# Fitting a helical minibinder to a DUF3368 protein

A hydrophobic patch bordered by charge poses a double problem: a partner must cover the nonpolar surface while giving the polar groups around it suitable neighbours. This site, on a DUF3368 domain-containing protein from Cyanophyceae, combines aliphatic side chains and arginines on helices with phenylalanines on nearby loops. The partner is an 84-residue minibinder.

Target sequence: MKAISNSSILIALSRIERLELLHLRFPEGILVPQAVWREVVETGSGRPGAEEVASVSWVTVRPVGNKALVSLLRLGLDEGEAEAIALSLEEPAEAILLDEKNARRTAKRLGWEHFTFAT

Starting binder sequence: HEEDELAELFEDEIDEIIAILEALKHKTNNPKVRRLYKMFKKIQKKLEKKIKKGFKSKEAAENLIIFFIIALAFAILKVLEEED

Here is the predicted structure of the unmutated complex.
Amino acid sequence: MKAISNSSILIALSRIERLELLHLRFPEGILVPQAVWREVVETGSGRPGAEEVASVSWVTVRPVGNKALVSLLRLGLDEGEAEAIALSLEEPAEAILLDEKNARRTAKRLGWEHFTFAT
Amino acid sequence: HEEDELAELFEDEIDEIIAILEALKHKTNNPKVRRLYKMFKKIQKKLEKKIKKGFKSKEAAENLIIFFIIALAFAILKVLEEED
Repeated sequence: MKAISNSSILIALSRIERLELLHLRFPEGILVPQAVWREVVETGSGRPGAEEVASVSWVTVRPVGNKALVSLLRLGLDEGEAEAIALSLEEPAEAILLDEKNARRTAKRLGWEHFTFAT
Repeated sequence: HEEDELAELFEDEIDEIIAILEALKHKTNNPKVRRLYKMFKKIQKKLEKKIKKGFKSKEAAENLIIFFIIALAFAILKVLEEED
């Protein structure tokens, strides 16, 4: 199965030249919702890491169907995170990758295992 | 075994990524960077022990390792931003 990710994790791995490790861990690839893709393409042009993320064939855009759920999640989360969590309820995925504390808490309350980075 | 090769690859990658943080430690007088490096080295050793002891599943081990690599990536980028 695929994993679902936000933009910041993908860009961070690319910036330290380790994006391919994510493909090795999730050989079926990564799904990103429309808002995450927009962040990578629109705000990342010319930024370190974003061009690689936009160019790899194993990152696939998947639109979210449940727009009402996205709207509710947006009350506490940014658009990319809200869409990633909503997508995870629509798509069979083995993991959801989130770095932001409130997003991870929300995903956990909806029954997801996810990981934390230390800052 | 295929699972053994992936875990060994990820452990080798952790060593390389931590070396980046070590190099950044030597370029700055920020004591927060030294403390951060020591924390990740300690967690790396605990992770290596847990991998040898075994996990309930291959997926659990691989997830914990990739989580650690992602945390390292953010730590390195945070240090680079503070050097500006």

All structures and binding effects here are computed estimates that await experimental confirmation.

At the start, binder helix 1 lies along the target's Arg18, Leu21, Leu24 and Arg25, while helix 3 covers its Ile9, Ala12, Leu13 and Ile16 and reaches its Phe117 loop. Each round makes substitutions in the parent sequence, the best binder so far, and is judged against it.

## Helix 1 and the arginine border

Round 1 makes E13D, E16W and E59A, and the variant is predicted to bind far worse. In the parent sequence, Glu13 and Glu16 form salt bridges with target Arg18, while Glu59 only grazes target Arg25. Shortening one bridging acid and removing the other plausibly weakens that pairing, although the variant cannot be placed reliably.

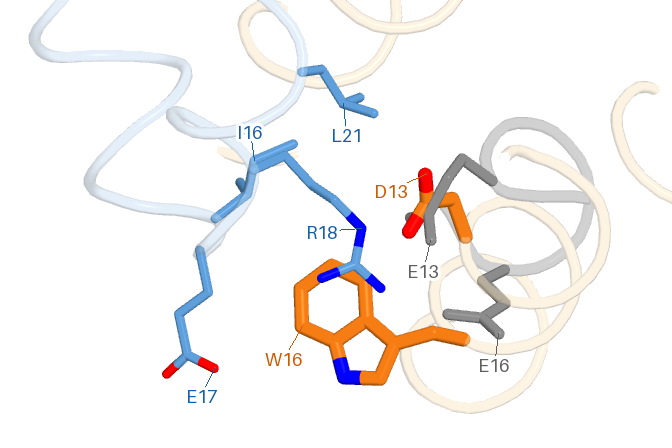
E13D and E16W near target Ile16, Glu17, Arg18 and Leu21, with old side chains gray, new ones orange and target residues blue. Dashes in these pictures mark polar contacts in a single prediction; the text goes by what most predictions agree on, which may be fewer bonds.

Round 2 models F10S with F40L, which appears to impair binding severely. Binder Phe10 rests against target Leu21 and Arg25, whereas Phe40, on helix 2, has no lasting target contact. No dependable pose emerges, but serine is probably too small and polar to replace the ring.

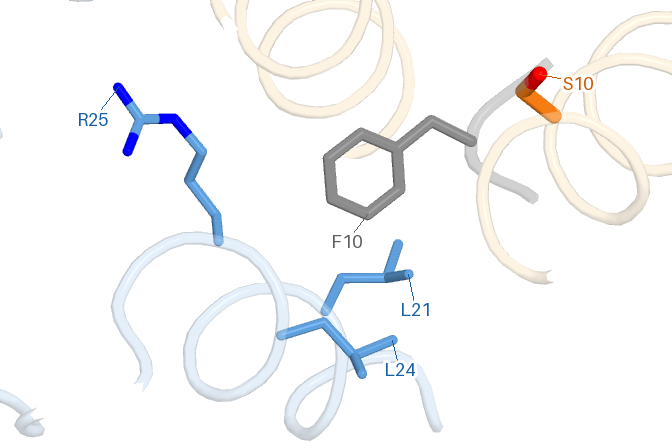
F10S beside target Leu21, Leu24 and Arg25.

## Helix 3, the hydrophobic patch and its rim

In round 3, with L9Y, I70Y and L77E, the predicted interaction suffers greatly. The pose shifts, and binder Tyr70 meets target Thr116 and Phe117 instead of Ile9 and Leu13. Binder Glu77 trades leucine's packing on target Ala12 and Arg15 for a place near the like-charged Asp99. A new hydrogen bond from binder Tyr9 to target Glu20 apparently cannot compensate.

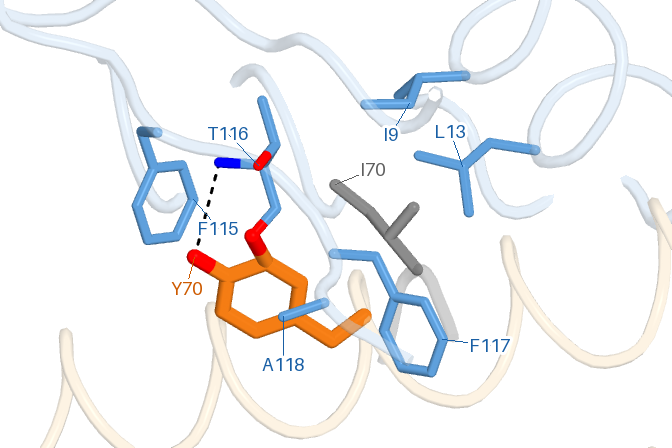
I70Y among target Ile9, Leu13, Thr116 and Phe117.

For round 4's F67M, I69M and I70M, predicted affinity falls steeply. In the parent sequence, Phe67 covers target His114 and Phe115, Ile69 meets target Leu21, and Ile70 meets target Ile9 and Leu13. Methionine is still nonpolar but more flexible, so the lack of a settled pose suggests that shape matters too.

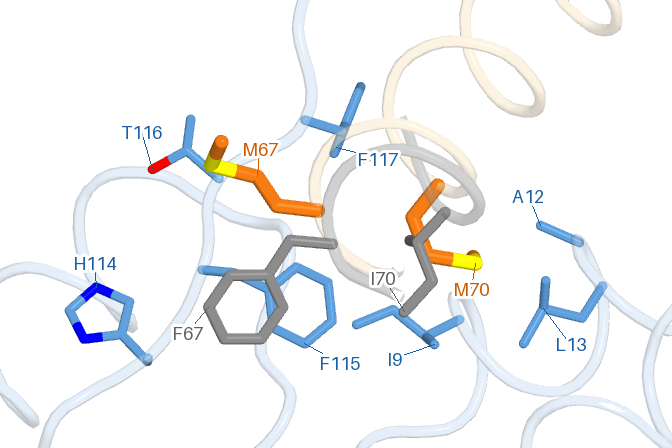
F67M and I70M, laid onto the parent's pose, near target Ile9, Leu13, His114 and Phe115.

Assessing E62I with N63G in round 5 suggests much poorer binding. Binder Glu62 only brushes target Arg25, but binder Asn63 hydrogen-bonds to it. Glycine removes that side chain and may loosen the helix, though the variant's placement is too uncertain to show the consequences.

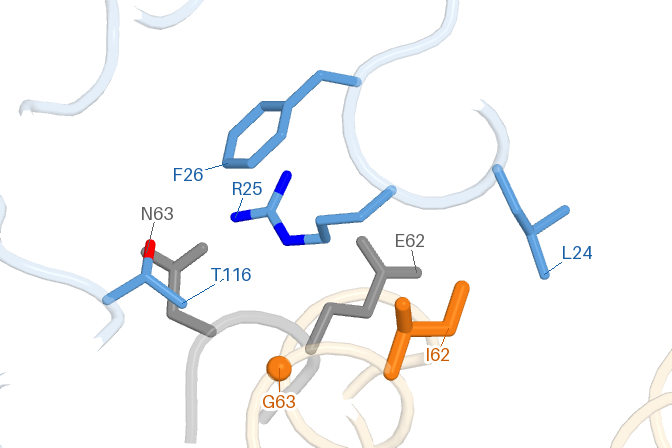
N63G and E62I near target Leu24, Arg25 and Phe26.

Round 6 brings E16D, E59Y and F74H, a variant expected to bind far worse. Binder Phe74 spreads across target Ser8, Ile9, Ala12, Asp99 and Phe117, a surface that the smaller, more polar histidine may cover poorly. The acids facing target Arg18 and Arg25 change too, and no reliable pose is available to distinguish these effects.

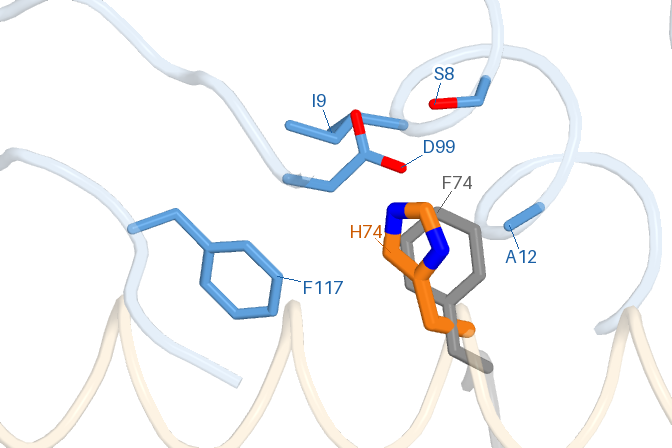
F74H with target Ser8, Ile9, Ala12, Asp99 and Phe117.

Modelled in round 7 are E13L, F40L and F67V, which appear to weaken binding greatly. Binder position 13 gives up its contacts with target Arg18 and Leu21, and position 40 remains out of contact. Binder Val67 merely skims target Phe117, where the ring had covered His114 and Phe115. The binder's Phe10 and Ile17 also lose packing, suggesting a wider loosening of helix 1.

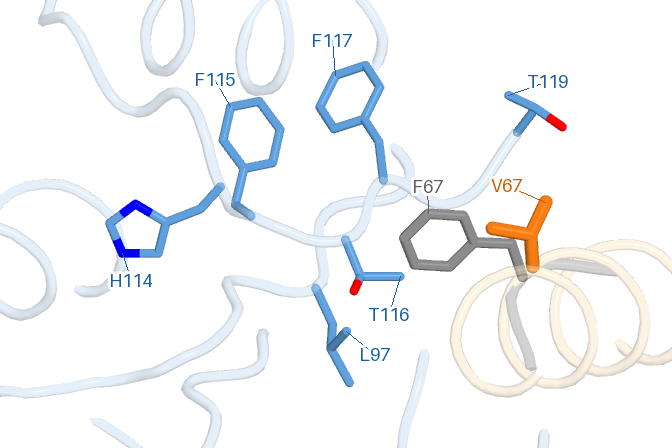
F67V beside target His114, Phe115 and Phe117.

The computed interaction suffers heavily in round 8, with E16R, E59A and I69M. Binder Arg16 lies against target Arg18, putting like charges where a salt bridge had been. Binder Met69 keeps target Leu21 and adds Arg18, while binder Ala59 stays marginal. Helix 1 again loses packing, possibly helped along by the repulsion.

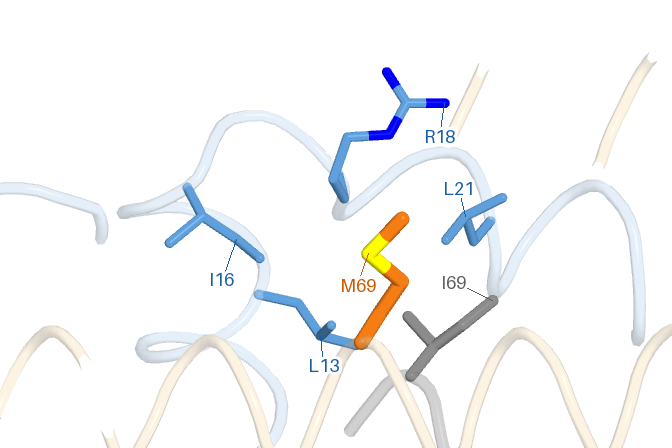
I69M near target Leu13, Ile16, Arg18 and Leu21.

With I17D, I66V and F74N in round 9, predicted affinity drops sharply. Binder Ile17 ordinarily leans on target Ile16 and Arg18, and binder Ile66 on target Leu21. Each substitution removes nonpolar surface, including the broad Phe74 ring, which may be why no convincing complex forms in the model.

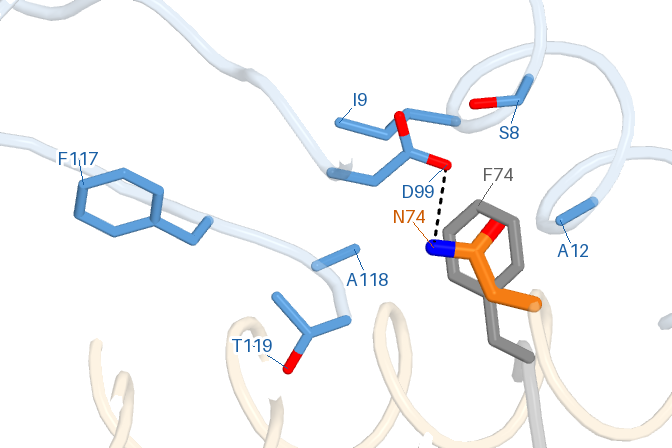
F74N facing target Ser8, Ile9, Ala12, Asp99 and Phe117.

Evaluating I17L with F74L in round 10 points to much weaker binding. Binder Leu17 retains only target Arg18, and binder Leu74 only target Ala12. The binder's Ile70 and Ala73 lose packing as well, although its Glu81 gains a salt bridge to target Arg15. Even these conservative replacements seem to fit the patch less completely.

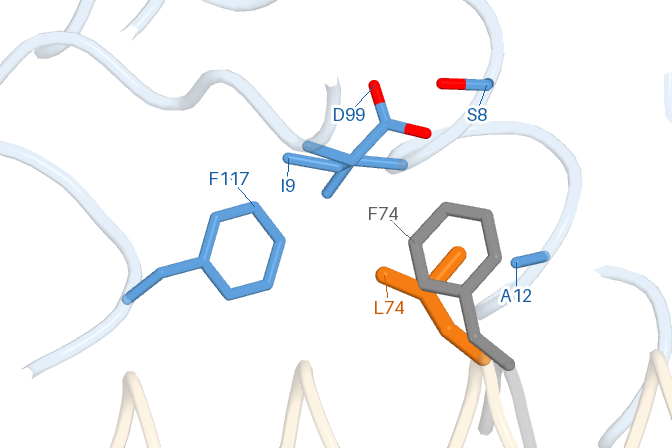
F74L opposite target Ser8, Ile9, Ala12, Asp99 and Phe117.

Round 11 pairs F67I with A73M, and the variant is computed to bind far worse. Binder Ala73 sits against target Ala12 and Ile16, where methionine may not have room, and position 67 loses its ring beside the target loop. Without a trustworthy pose, crowding remains an inference.

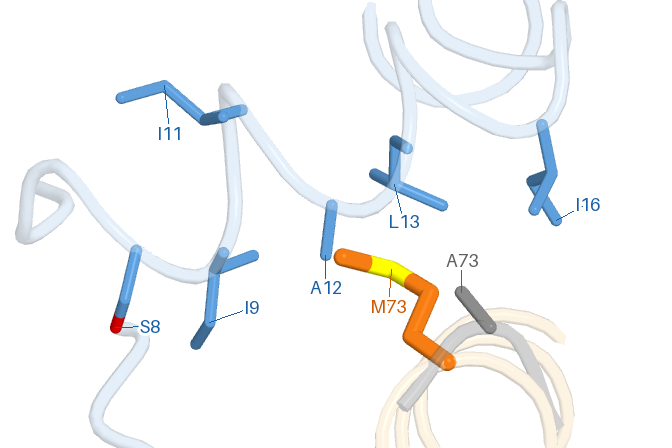
A73M, laid onto the parent's pose, near target Ala12, Leu13 and Ile16.

## Around target Arg25 and the neighbouring patch

Round 12 models I66L, A71N and L77V, which together appear to enhance binding. Binder position 66 moves from target Leu21 to Leu22, Arg25 and Phe115, perhaps because leucine branches farther from the backbone. Binder Asn71 exchanges alanine's contact with target Phe117 for a light touch on Thr119, and binder Val77 keeps target Ala12 and Arg15.

Elsewhere, the binder's Phe67 gains target Ala118, its Ala73 gains target Leu13, and its Glu81 pairs with target Arg15. Helix 3 seems better seated, though no single substitution can take the credit. All three pass into the new parent sequence.

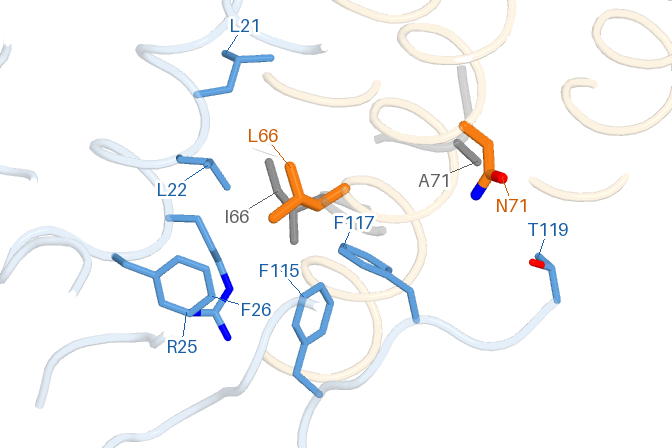
I66L and A71N with target Leu22, Arg25, Phe115, Phe117 and Thr119.

In round 13, with F10L, E59L and I76F, the predicted interaction suffers badly. Binder Glu59 now forms a salt bridge with target Arg25, despite lying near target Glu94, and leucine cannot preserve it. Binder position 10 also loses its ring, and position 76 grows bulkier where it meets target Ile16. The pose is unresolved, leaving the cause open.

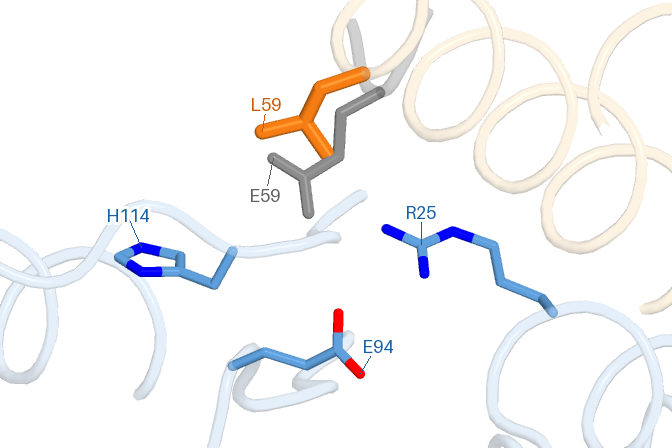
E59L near target Arg25, Glu94 and His114.

Predicted affinity for round 14's F67W, I69V and I70V goes down markedly. Binder Trp67 hardly reaches target Phe117, where phenylalanine had met both Phe117 and Ala118. Binder Val70 keeps target Ile9 and Leu13 but loses Phe117. Although binder Val69 adds target Leu13 and Arg18, thinner packing at the loop and along helix 1 may outweigh this.

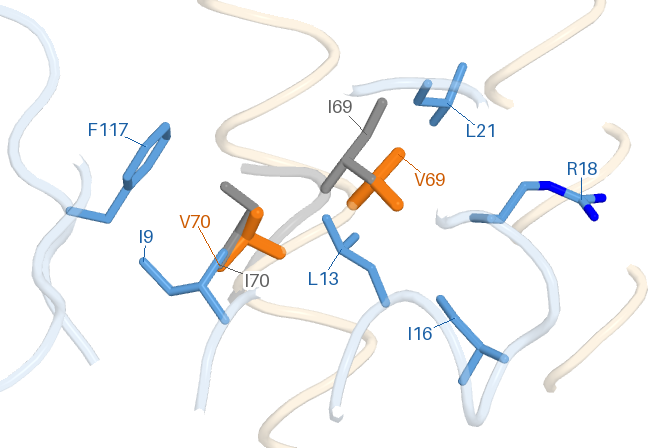
I70V and I69V among target Ile9, Leu13, Arg18, Leu21 and Phe117.

Assessing E59R, N63D and I70L in round 15 suggests far poorer binding. Binder Arg59 pairs with target Glu94 but approaches the positive Arg25, with which binder Asp63 now forms a salt bridge. Binder Leu70 loses target Ile9, and the binder's Phe67 and Ala73 shed their recently gained contacts. New ion pairs apparently do not offset the repulsion and lost packing.

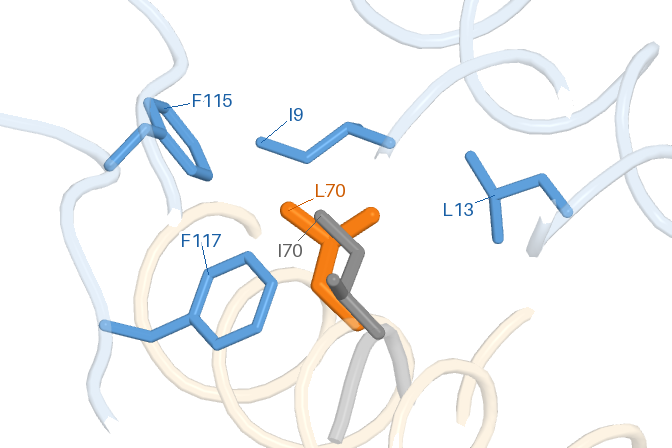
I70L beside target Ile9, Leu13, Phe115 and Phe117.

Round 16 makes E13H, L66N and F74W, and the variant is predicted to bind much worse. Histidine removes an acid from target Arg18, asparagine puts an amide where leucine had met target Leu22, Arg25 and Phe115, and tryptophan may be oversized against target Ile9 and Ala12. Any could contribute, as no credible pose is found.

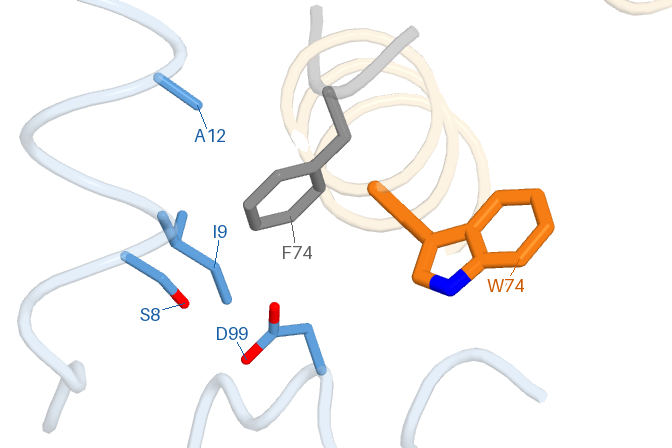
F74W with target Ser8, Ile9, Ala12 and Asp99.

Modelled in round 17, E13P with E59K appears to impair binding greatly. Binder Pro13 loses target Arg18 and Leu21 and may distort helix 1, whose Phe10 and Ile17 also lose contacts. Binder Lys59, like arginine before it, bridges to target Glu94 at the price of a positive charge beside target Arg25.

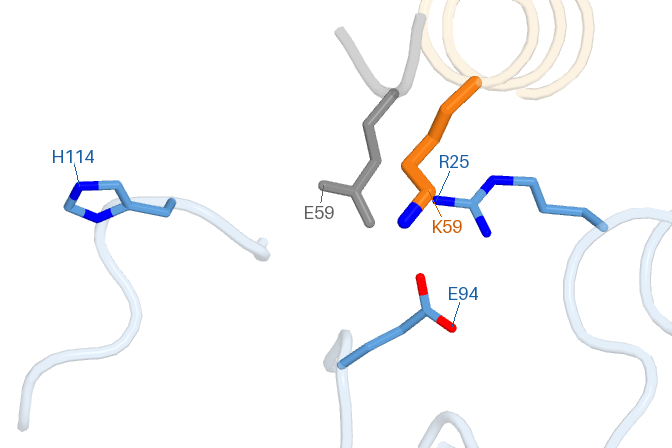
E59K near target Arg25, Glu94 and His114.

## The Phe117 loop and the interface edges

In round 18, with F67N and D84Q, the predicted interaction benefits. Binder Asn67 still lies against target Phe117 and now hydrogen-bonds to the backbone of target Ala118, while binder Asn71 settles onto target Thr119. Binder position 84 makes no steady contact before or after. An amide can engage the loop backbone as phenylalanine cannot, a plausible explanation, although the substitutions are not tested separately. Both join the parent sequence.

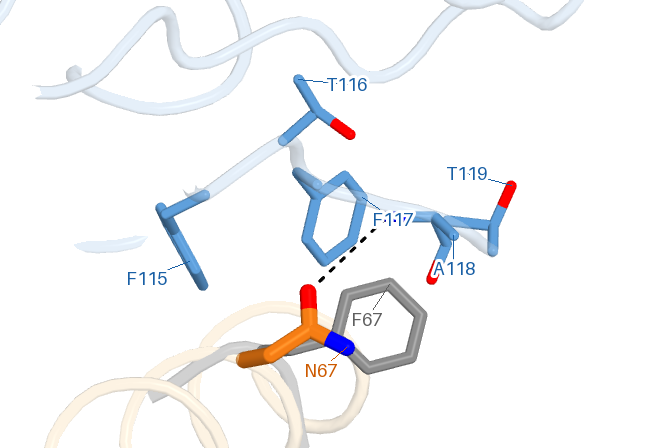
F67N along the target loop from Phe115 to Thr119.

For E13L with L80V in round 19, predicted affinity falls steeply. Binder position 80 only grazes target Arg15 with either side chain. Leucine at binder position 13 loses target Arg18 and Leu21, as in round 7, and the binder's Leu6, Phe10 and Ile17 lose packing. The repetition suggests that Glu13 helps hold helix 1 in place.

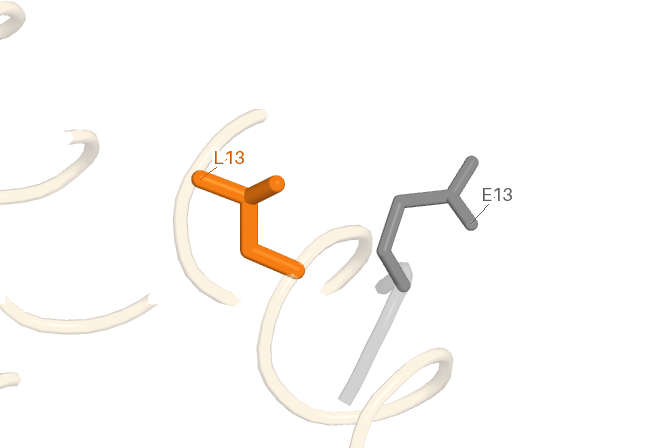
E13L, with the parent binder laid onto the variant's pose and no target residue near enough to be drawn.

## The whole interface

The best design is that of round 18. It carries I66L, F67N, A71N, L77V and D84Q, and is predicted to bind far better than the starting design.

Final binder sequence: HEEDELAELFEDEIDEIIAILEALKHKTNNPKVRRLYKMFKKIQKKLEKKIKKGFKSKEAAENLILNFIINLAFAIVKVLEEEQ

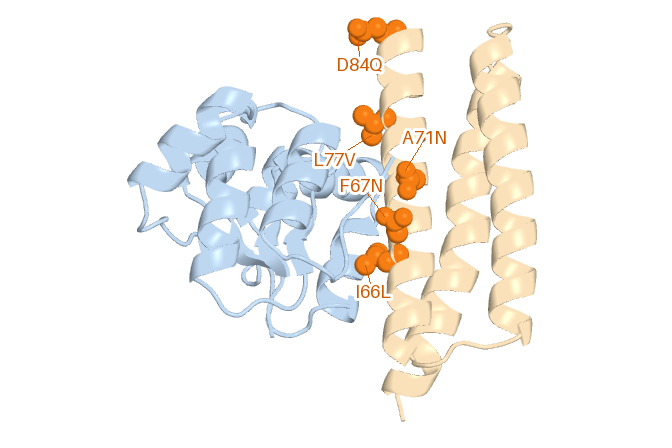
The final complex, with the target pale blue, the binder pale orange and side chains that differ from the start as orange spheres.

The predictions favor a closely fitted nonpolar centre on helix 3, with the caveat that every substitution is tested alongside others. Binder Ile70, a small Ala73 and an aromatic Phe74 together cover target Ile9, Ala12, Leu13 and Ile16, supported by aliphatic side chains at binder positions 66, 69, 76 and 77. On helix 1, Leu6, Phe10 and Ile17 extend the packing.

Around that centre, they favor acids and amides. Binder Glu13 and Glu16 pair with target Arg18, binder Glu81 with target Arg15, and binder Glu62 and Asn63 with target Arg25. In the final model Glu62 holds the salt bridge earlier made by Glu59. Asparagines at binder positions 67 and 71 both hydrogen-bond to the backbone of target Ala118.

The changes to avoid, on these predictions, are reshaping binder Ile70 or Phe74, enlarging Ala73, shrinking Phe10, replacing Glu13, and putting glycine or proline into the contact helices. Positive charge beside the target's arginines, or negative charge beside its Asp99, likewise accompanies much weaker predicted binding.